# Mutating a minibinder against a carrier domain-containing protein

The target is a carrier domain-containing protein from Candidatus Peribacteria.

Target sequence: MLELDSHEEARRIVQENLIGHISDVTAHHLEDETLRLQELGADSLEVTDVLIETETDVQDLLDKHQLHVDHFTLQTDVTPETTIATFIEAIAKAIDGIVETSATQREEIKKP

Starting binder sequence: SNEEKKQYVIEAFSEYIRRVLERSGDLSVIMDFMVYLLKNGYLTEEILEEVLDYLGEKEPEFKIEVLYLFLKLKREVKKMKAQ

Predicted complex (target, then binder):
């Protein structure tokens, strides 16, 4: 089982999807994570695509690490004013919460 | 182009819904995401209806779930307009 670094994986997934689904965005644009999504020039369809694919990719990541949740969902309201850093942090916190919940459930299932 | 982006979103969201249905069948998760996208102006009711049409045509095994999502989408849109 691969070690899971929630922030590193969240950064990777978000950056890959921003580059893959927003016209003319490259890795160079993402060096400044204080940029807002609207400053990347993303339209509403591109943001939607990023959100859909990010949720899908995070679910696949969780499955790969045997963190079997029925479905991953974003719990943070992502808007055009959301920064890249805030987006990454929201995903990382969601993954951390799932990891923490999974660890707690394992302890409760084990007989004392 | 916008039409290419629209088609990609339709196909991607249809696949997302299909995966949620296979894993759990949790319609409320799907509806929450649709409402989130509507409220933030990321998608329109029309595009969401196209997503559901596409899914129902491509995956006839989920026809009942697709119909249910159509009905719930209409109800949620009415609630938003009533505000």
């Amino acid at each position: 089982m691969l070690e899971l670094d929630s922030h590193e994986e969240a950064r990777r997934i978000v950056q890959e999807n921003l580059i893959g689904h927003i016209s003319d965005v490259t890795a160079h644009h993402l060096e400044d994570e204080t940029l807002r999504l609207q400053e990347l020039g993303a339209d509403s369809l591109e943001v939607t695509d990023v959100l859909i694919e990010t949720e899908t990719d995070v679910q696949d990541l969780l499955d790969k690490h045997q963190l079997h949740v029925d479905h991953f969902t974003l719990q943070t309201d992502v808007t055009p004013e959301t920064t890249i850093a805030t987006f990454i942090e929201a995903i990382a916190k969601a993954i951390d919460g799932i990891v923490e919940t999974s660890a707690t459930q394992r302890e409760e299932i084990k007989k004392p | 182009s916008n039409e290419e982006k629209k088609q990609y979103v339709i196909e991607a969201f249809s696949e997302y819904i299909r995966r949620v249905l296979e894993r759990s069948g949790d319609l409320s998760v799907i509806m929450d995401f649709m409402v989130y996208l509507l409220k933030n102006g990321y998608l329109t009711e029309e595009i969401l209806e196209e997503v559901l049409d596409y899914l129902g045509e491509k995956e006839p095994e989920f026809k009942i779930e697709v119909l249910y999502l159509f009905l719930k989408l209409k109800r949620e849109v009415k609630k938003m307009k009533a505000q």

All structures and binding outcomes here are computed predictions, not experimental measurements.

## 1. A12K, Y16H and V20I

With A12K, Y16H and V20I together in the binder's first helix, predicted affinity stays about level. Binder A12 only grazes target D49, I52 and E53, whereas the longer lysine lies against E53 and forms a salt bridge with it. At binder position 16, histidine keeps the tyrosine's hydrogen bond to target E55 and also rests against I52 and E55. Neither valine nor isoleucine at position 20 makes a lasting contact.

The new contacts look favorable, so one mutation may be offsetting another, though this variant cannot separate them. The starting sequence remains the working design.

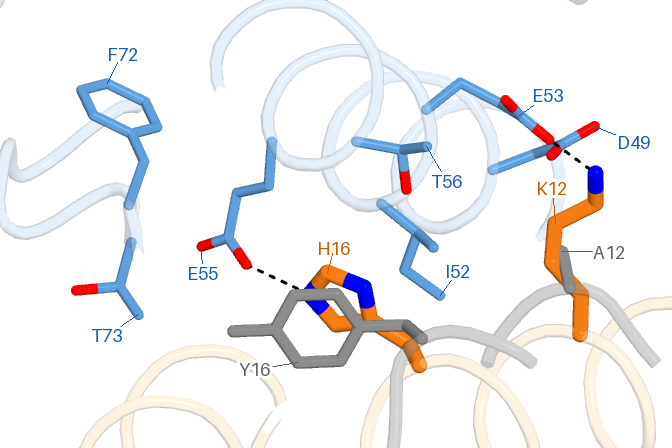
Binder mutations Y16H and A12K, with old side chains in gray and new ones in orange, beside target residues in blue, including D49, I52, E53 and E55. Here and below, any dashes link polar atoms that lie close in one sampled model; some don't hold up in repeat predictions, and the text doesn't count them.

## 2. V20I

When V20I is made alone, predicted affinity falls sharply. The valine in helix 1 has no stable contact with the target, and with isoleucine the binder can no longer be placed reliably, so the contacts offer no explanation. The extra bulk might disturb the binder's own packing, but any such effect must depend on context, since the same mutation is tolerated alongside A12K and Y16H. Valine stays.

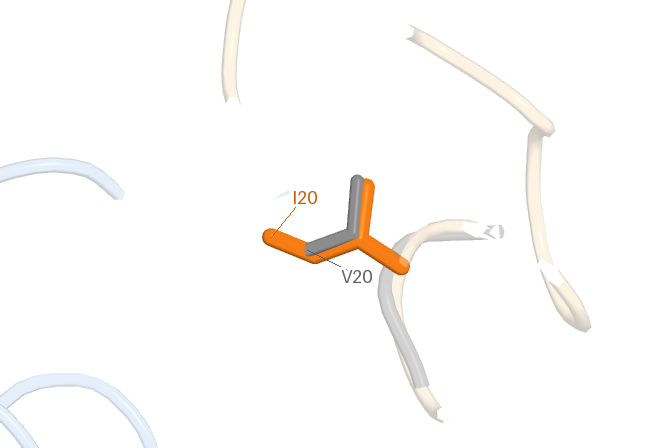
Binder mutation V20I, superimposed on the earlier design's pose, with no target residue near enough to draw.

## 3. V9I, A12K and Y36M

This variant combines V9I and A12K in helix 1 with Y36M in helix 2, and predicted affinity rises. Binder I9 keeps the valine's contact with target L45 and extends to D49. Binder K12 lies across target D49, I52 and E53 and forms salt bridges with the acidic pair. Lysine suits such a patch, with a hydrocarbon stem for the isoleucine and a positive tip for the carboxylates.

Binder M36 still covers target L51 and D77 but gives up the tyrosine's hydrogen bond to the V78 backbone. Elsewhere, binder Y8 leaves target H21 and gains a hydrogen bond to D49, and binder Y16 meets target I52. Binder K5 packs less closely with target E46, and binder Y42 loses its backbone hydrogen bond to target T48. No single mutation can be credited from this comparison, and all three enter the working design.

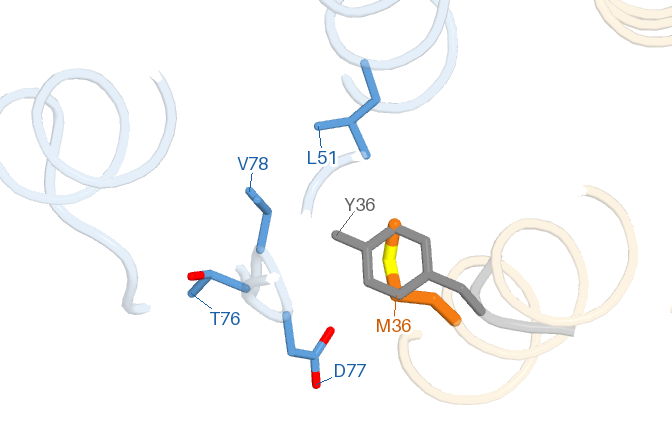
Binder mutation Y36M beside target L51, T76, D77 and V78.

## 4. K12N

Predicted affinity falls with K12N. Asparagine can still hydrogen-bond to target E53, but it is short and neutral, and it loses the lysine's salt bridges and its packing across D49, I52 and E53. The hydrogen bond from binder Y8 to target D49 also goes, as does the contact between binder Y42 and target T79, while binder I9 picks up target T48. Since only one residue changes, this is good evidence that the lysine's charge, reach or both are useful. K12 is retained.

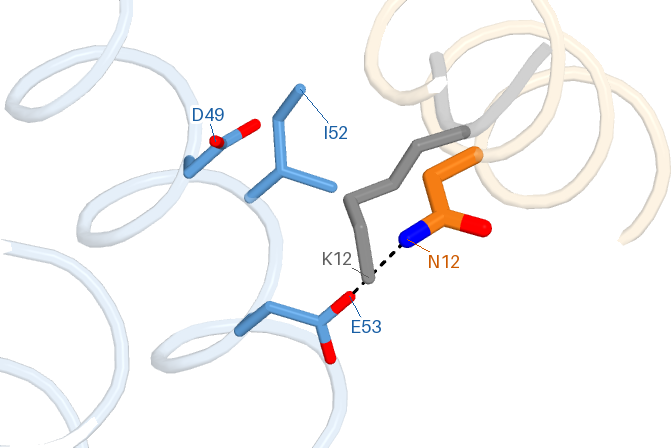
Binder mutation K12N facing target D49, I52 and E53.

## 5. I9N

One turn earlier in helix 1, I9N makes predicted affinity fall. The asparagine still touches target L45 and replaces the isoleucine's packing against D49 with a hydrogen bond. Its neighbors loosen, however: binder K5 comes off target L45, and target D49 loses both the hydrogen bond from binder Y8 and the packing from binder K12. A polar amide is probably a poor partner for leucine, and its hydrogen bond may not repay the cost of shedding water. The working design keeps I9.

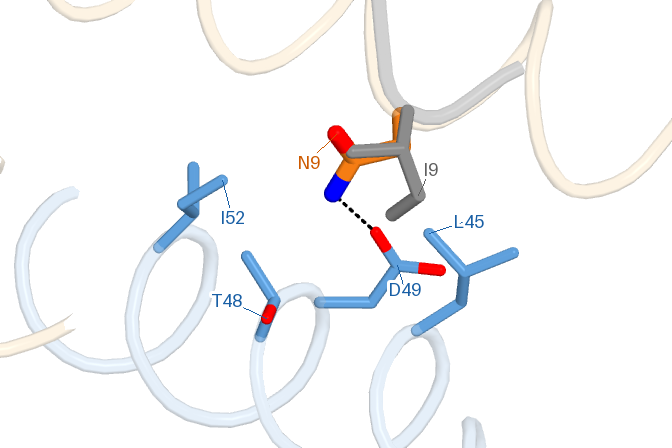
Binder mutation I9N with target L45, T48, D49 and I52.

## 6. Y16H

Y16H now comes on its own, and predicted affinity rises. The histidine preserves the hydrogen bond to target E55 and the contact with I52, although it no longer packs against E55 as tyrosine does. Binder K12 also loses its packing against target D49 while keeping the salt bridge, and binder R19 loses its salt bridge to target D60.

These contacts do not account for the gain. One possibility is that the smaller ring supplies the same hydrogen bond with less crowding. H16 is carried forward.

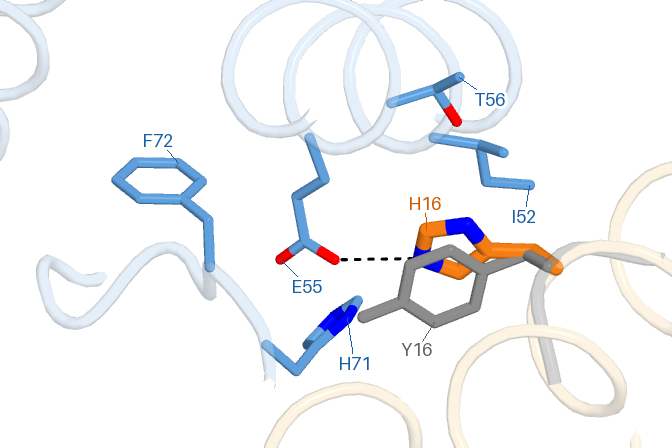
Binder mutation Y16H among target I52, E55, T56, H71 and F72.

## 7. S28Q, Y54E and F70K

Making S28Q in helix 2, Y54E in helix 3 and F70K in helix 4 leaves predicted affinity essentially unchanged. None of these binder positions holds a contact with the target before or after. That probably explains why even exchanging aromatic rings for charged side chains registers so little. The mutations are not adopted.

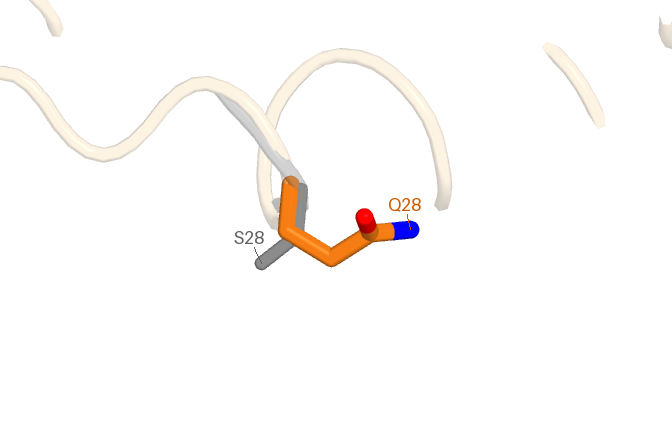
Binder mutation S28Q, with no target residue close enough to show.

## 8. I9V, H16L and L43F

The combination of I9V and H16L in helix 1 with L43F in the loop after helix 2 brings a steep fall in predicted affinity. The variant has no dependable bound position, so only the old contacts can be read. Binder I9 meets target L45 and D49, binder H16 touches target I52 and hydrogen-bonds to E55, and binder L43 sits against target T48.

Leucine cannot make the histidine's hydrogen bond, and phenylalanine may be too bulky beside target T48. Valine at position 9 is compatible with a bound pose in the starting design, so it seems unlikely to be the sole cause. The responsibility remains unresolved, and the working design stands.

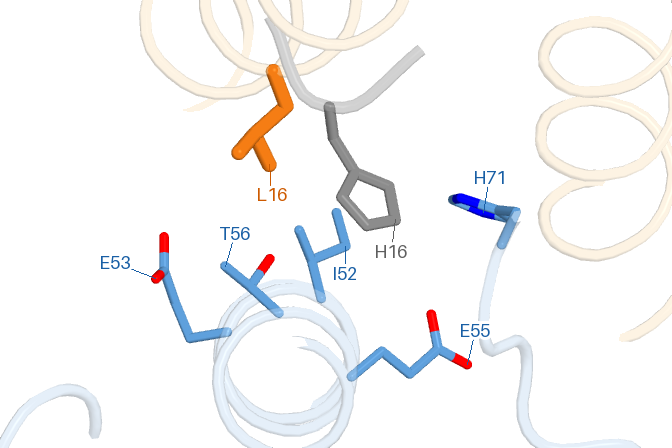
Binder mutation H16L near target I52, E53, E55, T56 and H71.

## 9. N2Q, K12S and F13W

Predicted affinity falls a long way when helix 1 takes N2Q, K12S and F13W. Binder position 2 remains peripheral, with glutamine brushing target D43 as well as L45. Serine at position 12 loses the salt bridges to target D49 and E53 and scarcely reaches I52 or E53. Tryptophan at position 13 contacts target I52, as phenylalanine does.

Around them, binder Y8 shifts its hydrogen bond from target D49 to E53, binder H16 leaves target I52, and binder R23 leaves target Q59. Binder I9 gains target T48 and binder R19 regains its salt bridge to target D60, evidently without compensating. Losing the lysine is a plausible contributor given K12N, though the larger tryptophan could also matter. None of these mutations is kept.

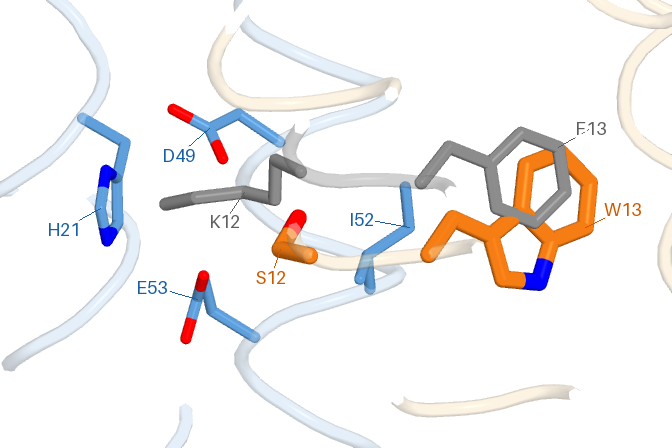
Binder mutations K12S and F13W beside target H21, D49, I52 and E53.

## 10. L71A

L71A, in helix 4, has little effect on predicted affinity. Neither leucine nor alanine engages the target, so trimming this side chain removes nothing from the interface. The result does not tell us whether the binder's own stability would suffer. L71 stays in the working design.

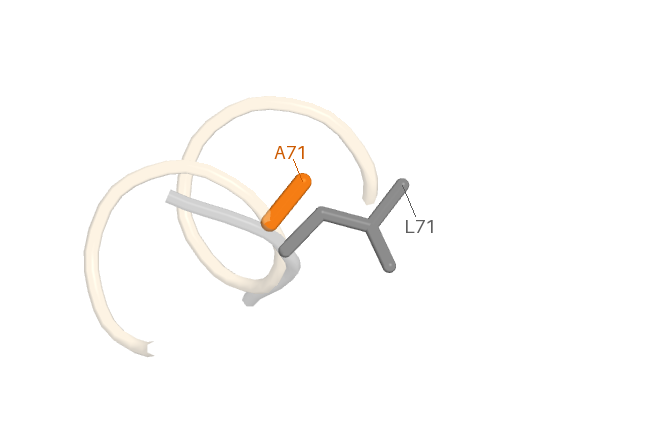
Binder mutation L71A, with no target residue within drawing distance.

## 11. I9G, K12H and K39Q

With I9G and K12H in helix 1 and K39Q in helix 2, predicted affinity falls heavily. The binder's placement becomes too uncertain to assign new contacts. Glycine removes the side chain that meets target L45 and D49, and it tends to destabilize helices. Histidine is shorter than lysine and mostly neutral, making it an unlikely substitute in the salt bridges to target D49 and E53.

Binder K39 has no persistent target contact to lose. The helix 1 mutations are therefore the likelier causes, in line with I9N and K12N, although neither is isolated here. The variant is set aside.

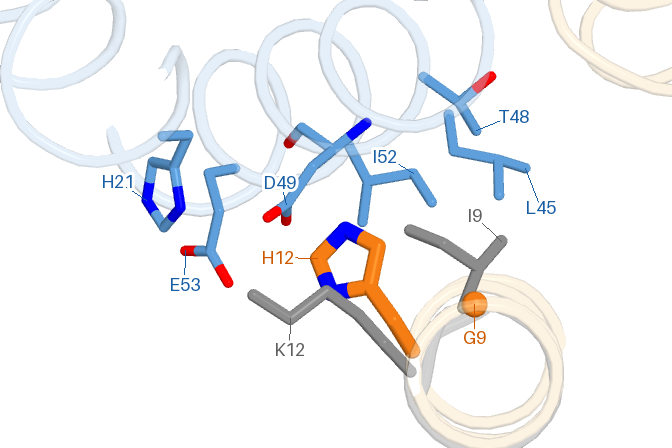
Binder mutations K12H and I9G, overlaid on the earlier design's pose, with target residues including L45, D49, I52 and E53.

## 12. K72R

Predicted affinity holds roughly steady with K72R. This exchange in helix 4 preserves the positive charge, and neither side chain has a regular partner on the target. Arginine's additional hydrogen-bonding capacity appears to go unused, and the lysine remains.

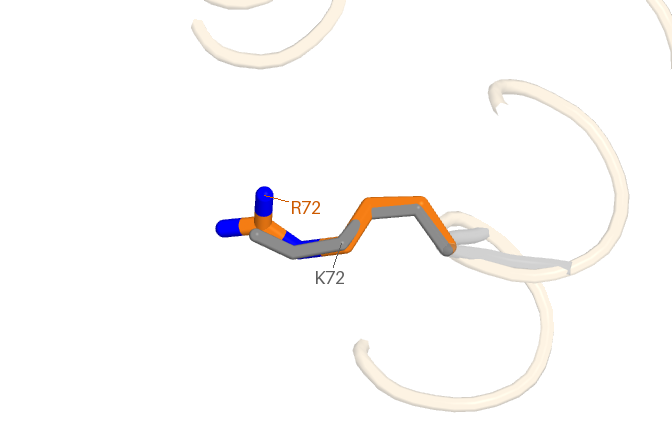
Binder mutation K72R, with no target residue near enough to appear.

## 13. N40K

At the end of helix 2, N40K produces a large fall in predicted affinity. In the working design, binder N40 hydrogen-bonds to target D77 and fits against T79. Lysine forms a salt bridge with D77 but loses the T79 contact, and binder M36 comes away from target L51.

A positive charge beside an aspartate looks attractive, but the longer side chain probably fits this target loop poorly and unsettles the packing nearby. N40 is retained.

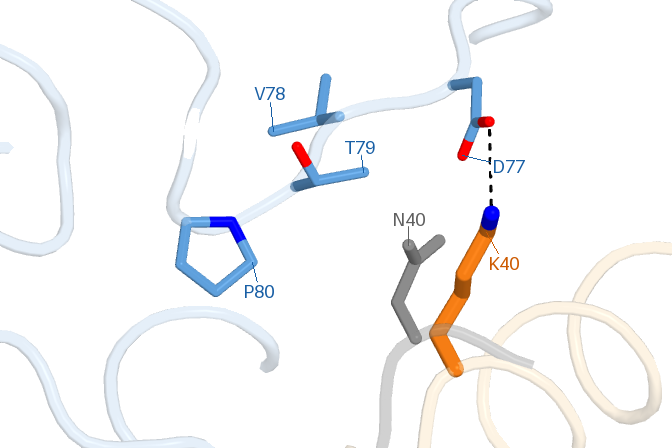
Binder mutation N40K next to target D77, V78, T79 and P80.

## 14. R19K

R19K in helix 1 leaves predicted affinity about where it is. In the working design the arginine only skims target T56, and lysine makes no sustained contact. The earlier salt bridge to target D60 is already absent, so there seems little to lose. The working design keeps R19.

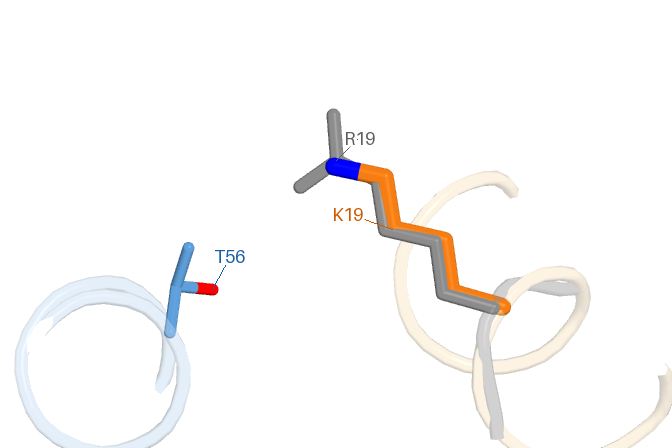
Binder mutation R19K near target T56.

## 15. F13T

F13T, also in helix 1, makes no appreciable difference to predicted affinity. Threonine is much smaller than phenylalanine yet still contacts target I52. Binder K12 recovers its packing against target D49, while binder S24 and V29 lose contact with target D70 and T73, respectively. An aromatic ring thus appears unnecessary here, but threonine offers no clear advantage and is not taken up.

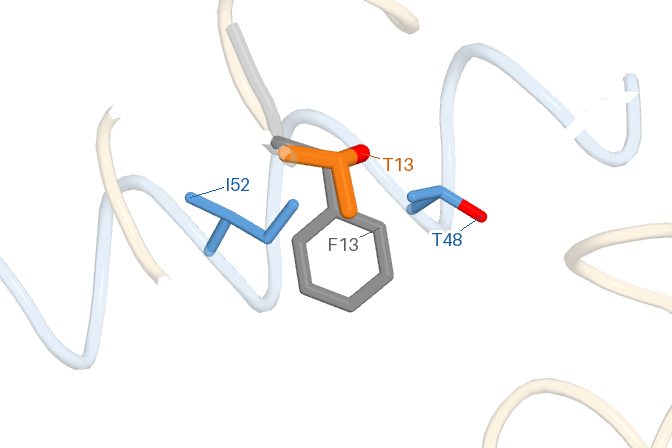
Binder mutation F13T with target T48 and I52.

## 16. I47L

With I47L in helix 3, predicted affinity is much the same. Both side chains make only glancing contact with target L45, and exchanging hydrophobic isomers at the rim probably changes little of the buried surface. I47 stays.

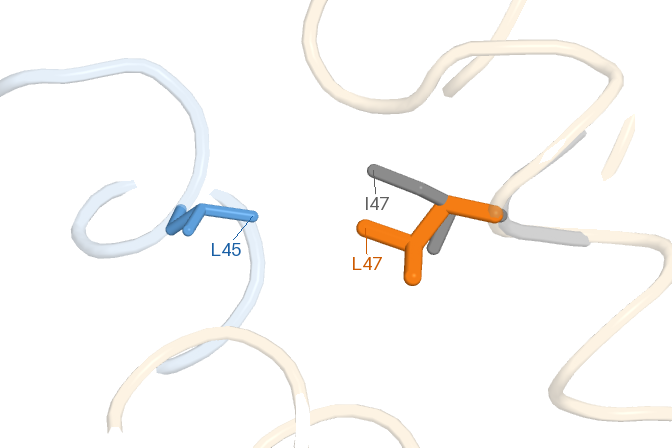
Binder mutation I47L beside target L45.

## The final design

The best design is variant 6, which carries V9I, A12K, Y16H and Y36M. Its predicted affinity is far above that of the starting design, and its interface is modelled with confidence.

Final binder sequence: SNEEKKQYIIEKFSEHIRRVLERSGDLSVIMDFMVMLLKNGYLTEEILEEVLDYLGEKEPEFKIEVLYLFLKLKREVKKMKAQ

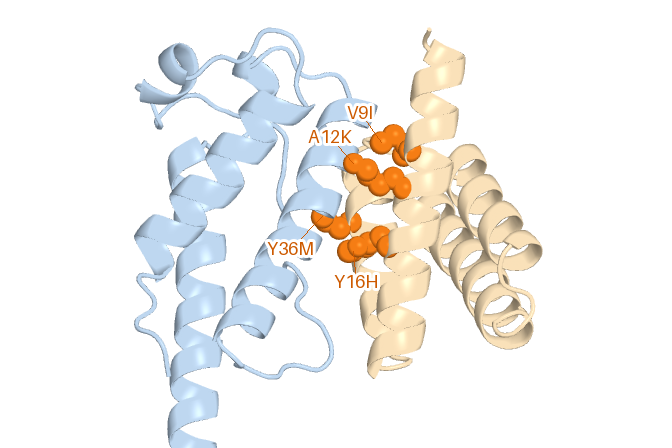
The whole final complex, with the target in pale blue, the binder in pale orange and the side chains that differ from the start as orange spheres.

## What this target wants from a binder

The predictions favor a first helix that matches the target's mixture of hydrophobic and acidic residues. The clearest preferences are for a hydrophobic side chain such as isoleucine at binder position 9 against target L45, a long, positive lysine at 12 spanning target D49 and E53, and a compact hydrogen-bonding histidine at 16 beside target I52 and E55. On helix 2, position 40 favors a short, neutral asparagine over lysine at target D77 and T79.

Other binder residues carry much of the modelled interface without being tested individually. Positively charged K5 pairs with target D43 and E46, while binder R23 engages target D63 and the backbone of V69 and D70. Hydrophobic binder residues F33, M36, L37 and L43 cover target T48, L51 and I52. Binder Y42 lies against target V47, L51, T79 and P80 and hydrogen-bonds to the V78 backbone.

The predictions argue against short, neutral residues at binder position 12, a polar amide at 9, and a new salt bridge at 40 that costs the local fit. They also suggest caution with extra bulk at binder V20, which touches target H71 in the final complex. Position 13 accepts a smaller side chain, and the mutations tried at 19, at 28 and in helices 3 and 4 offer no predicted gain.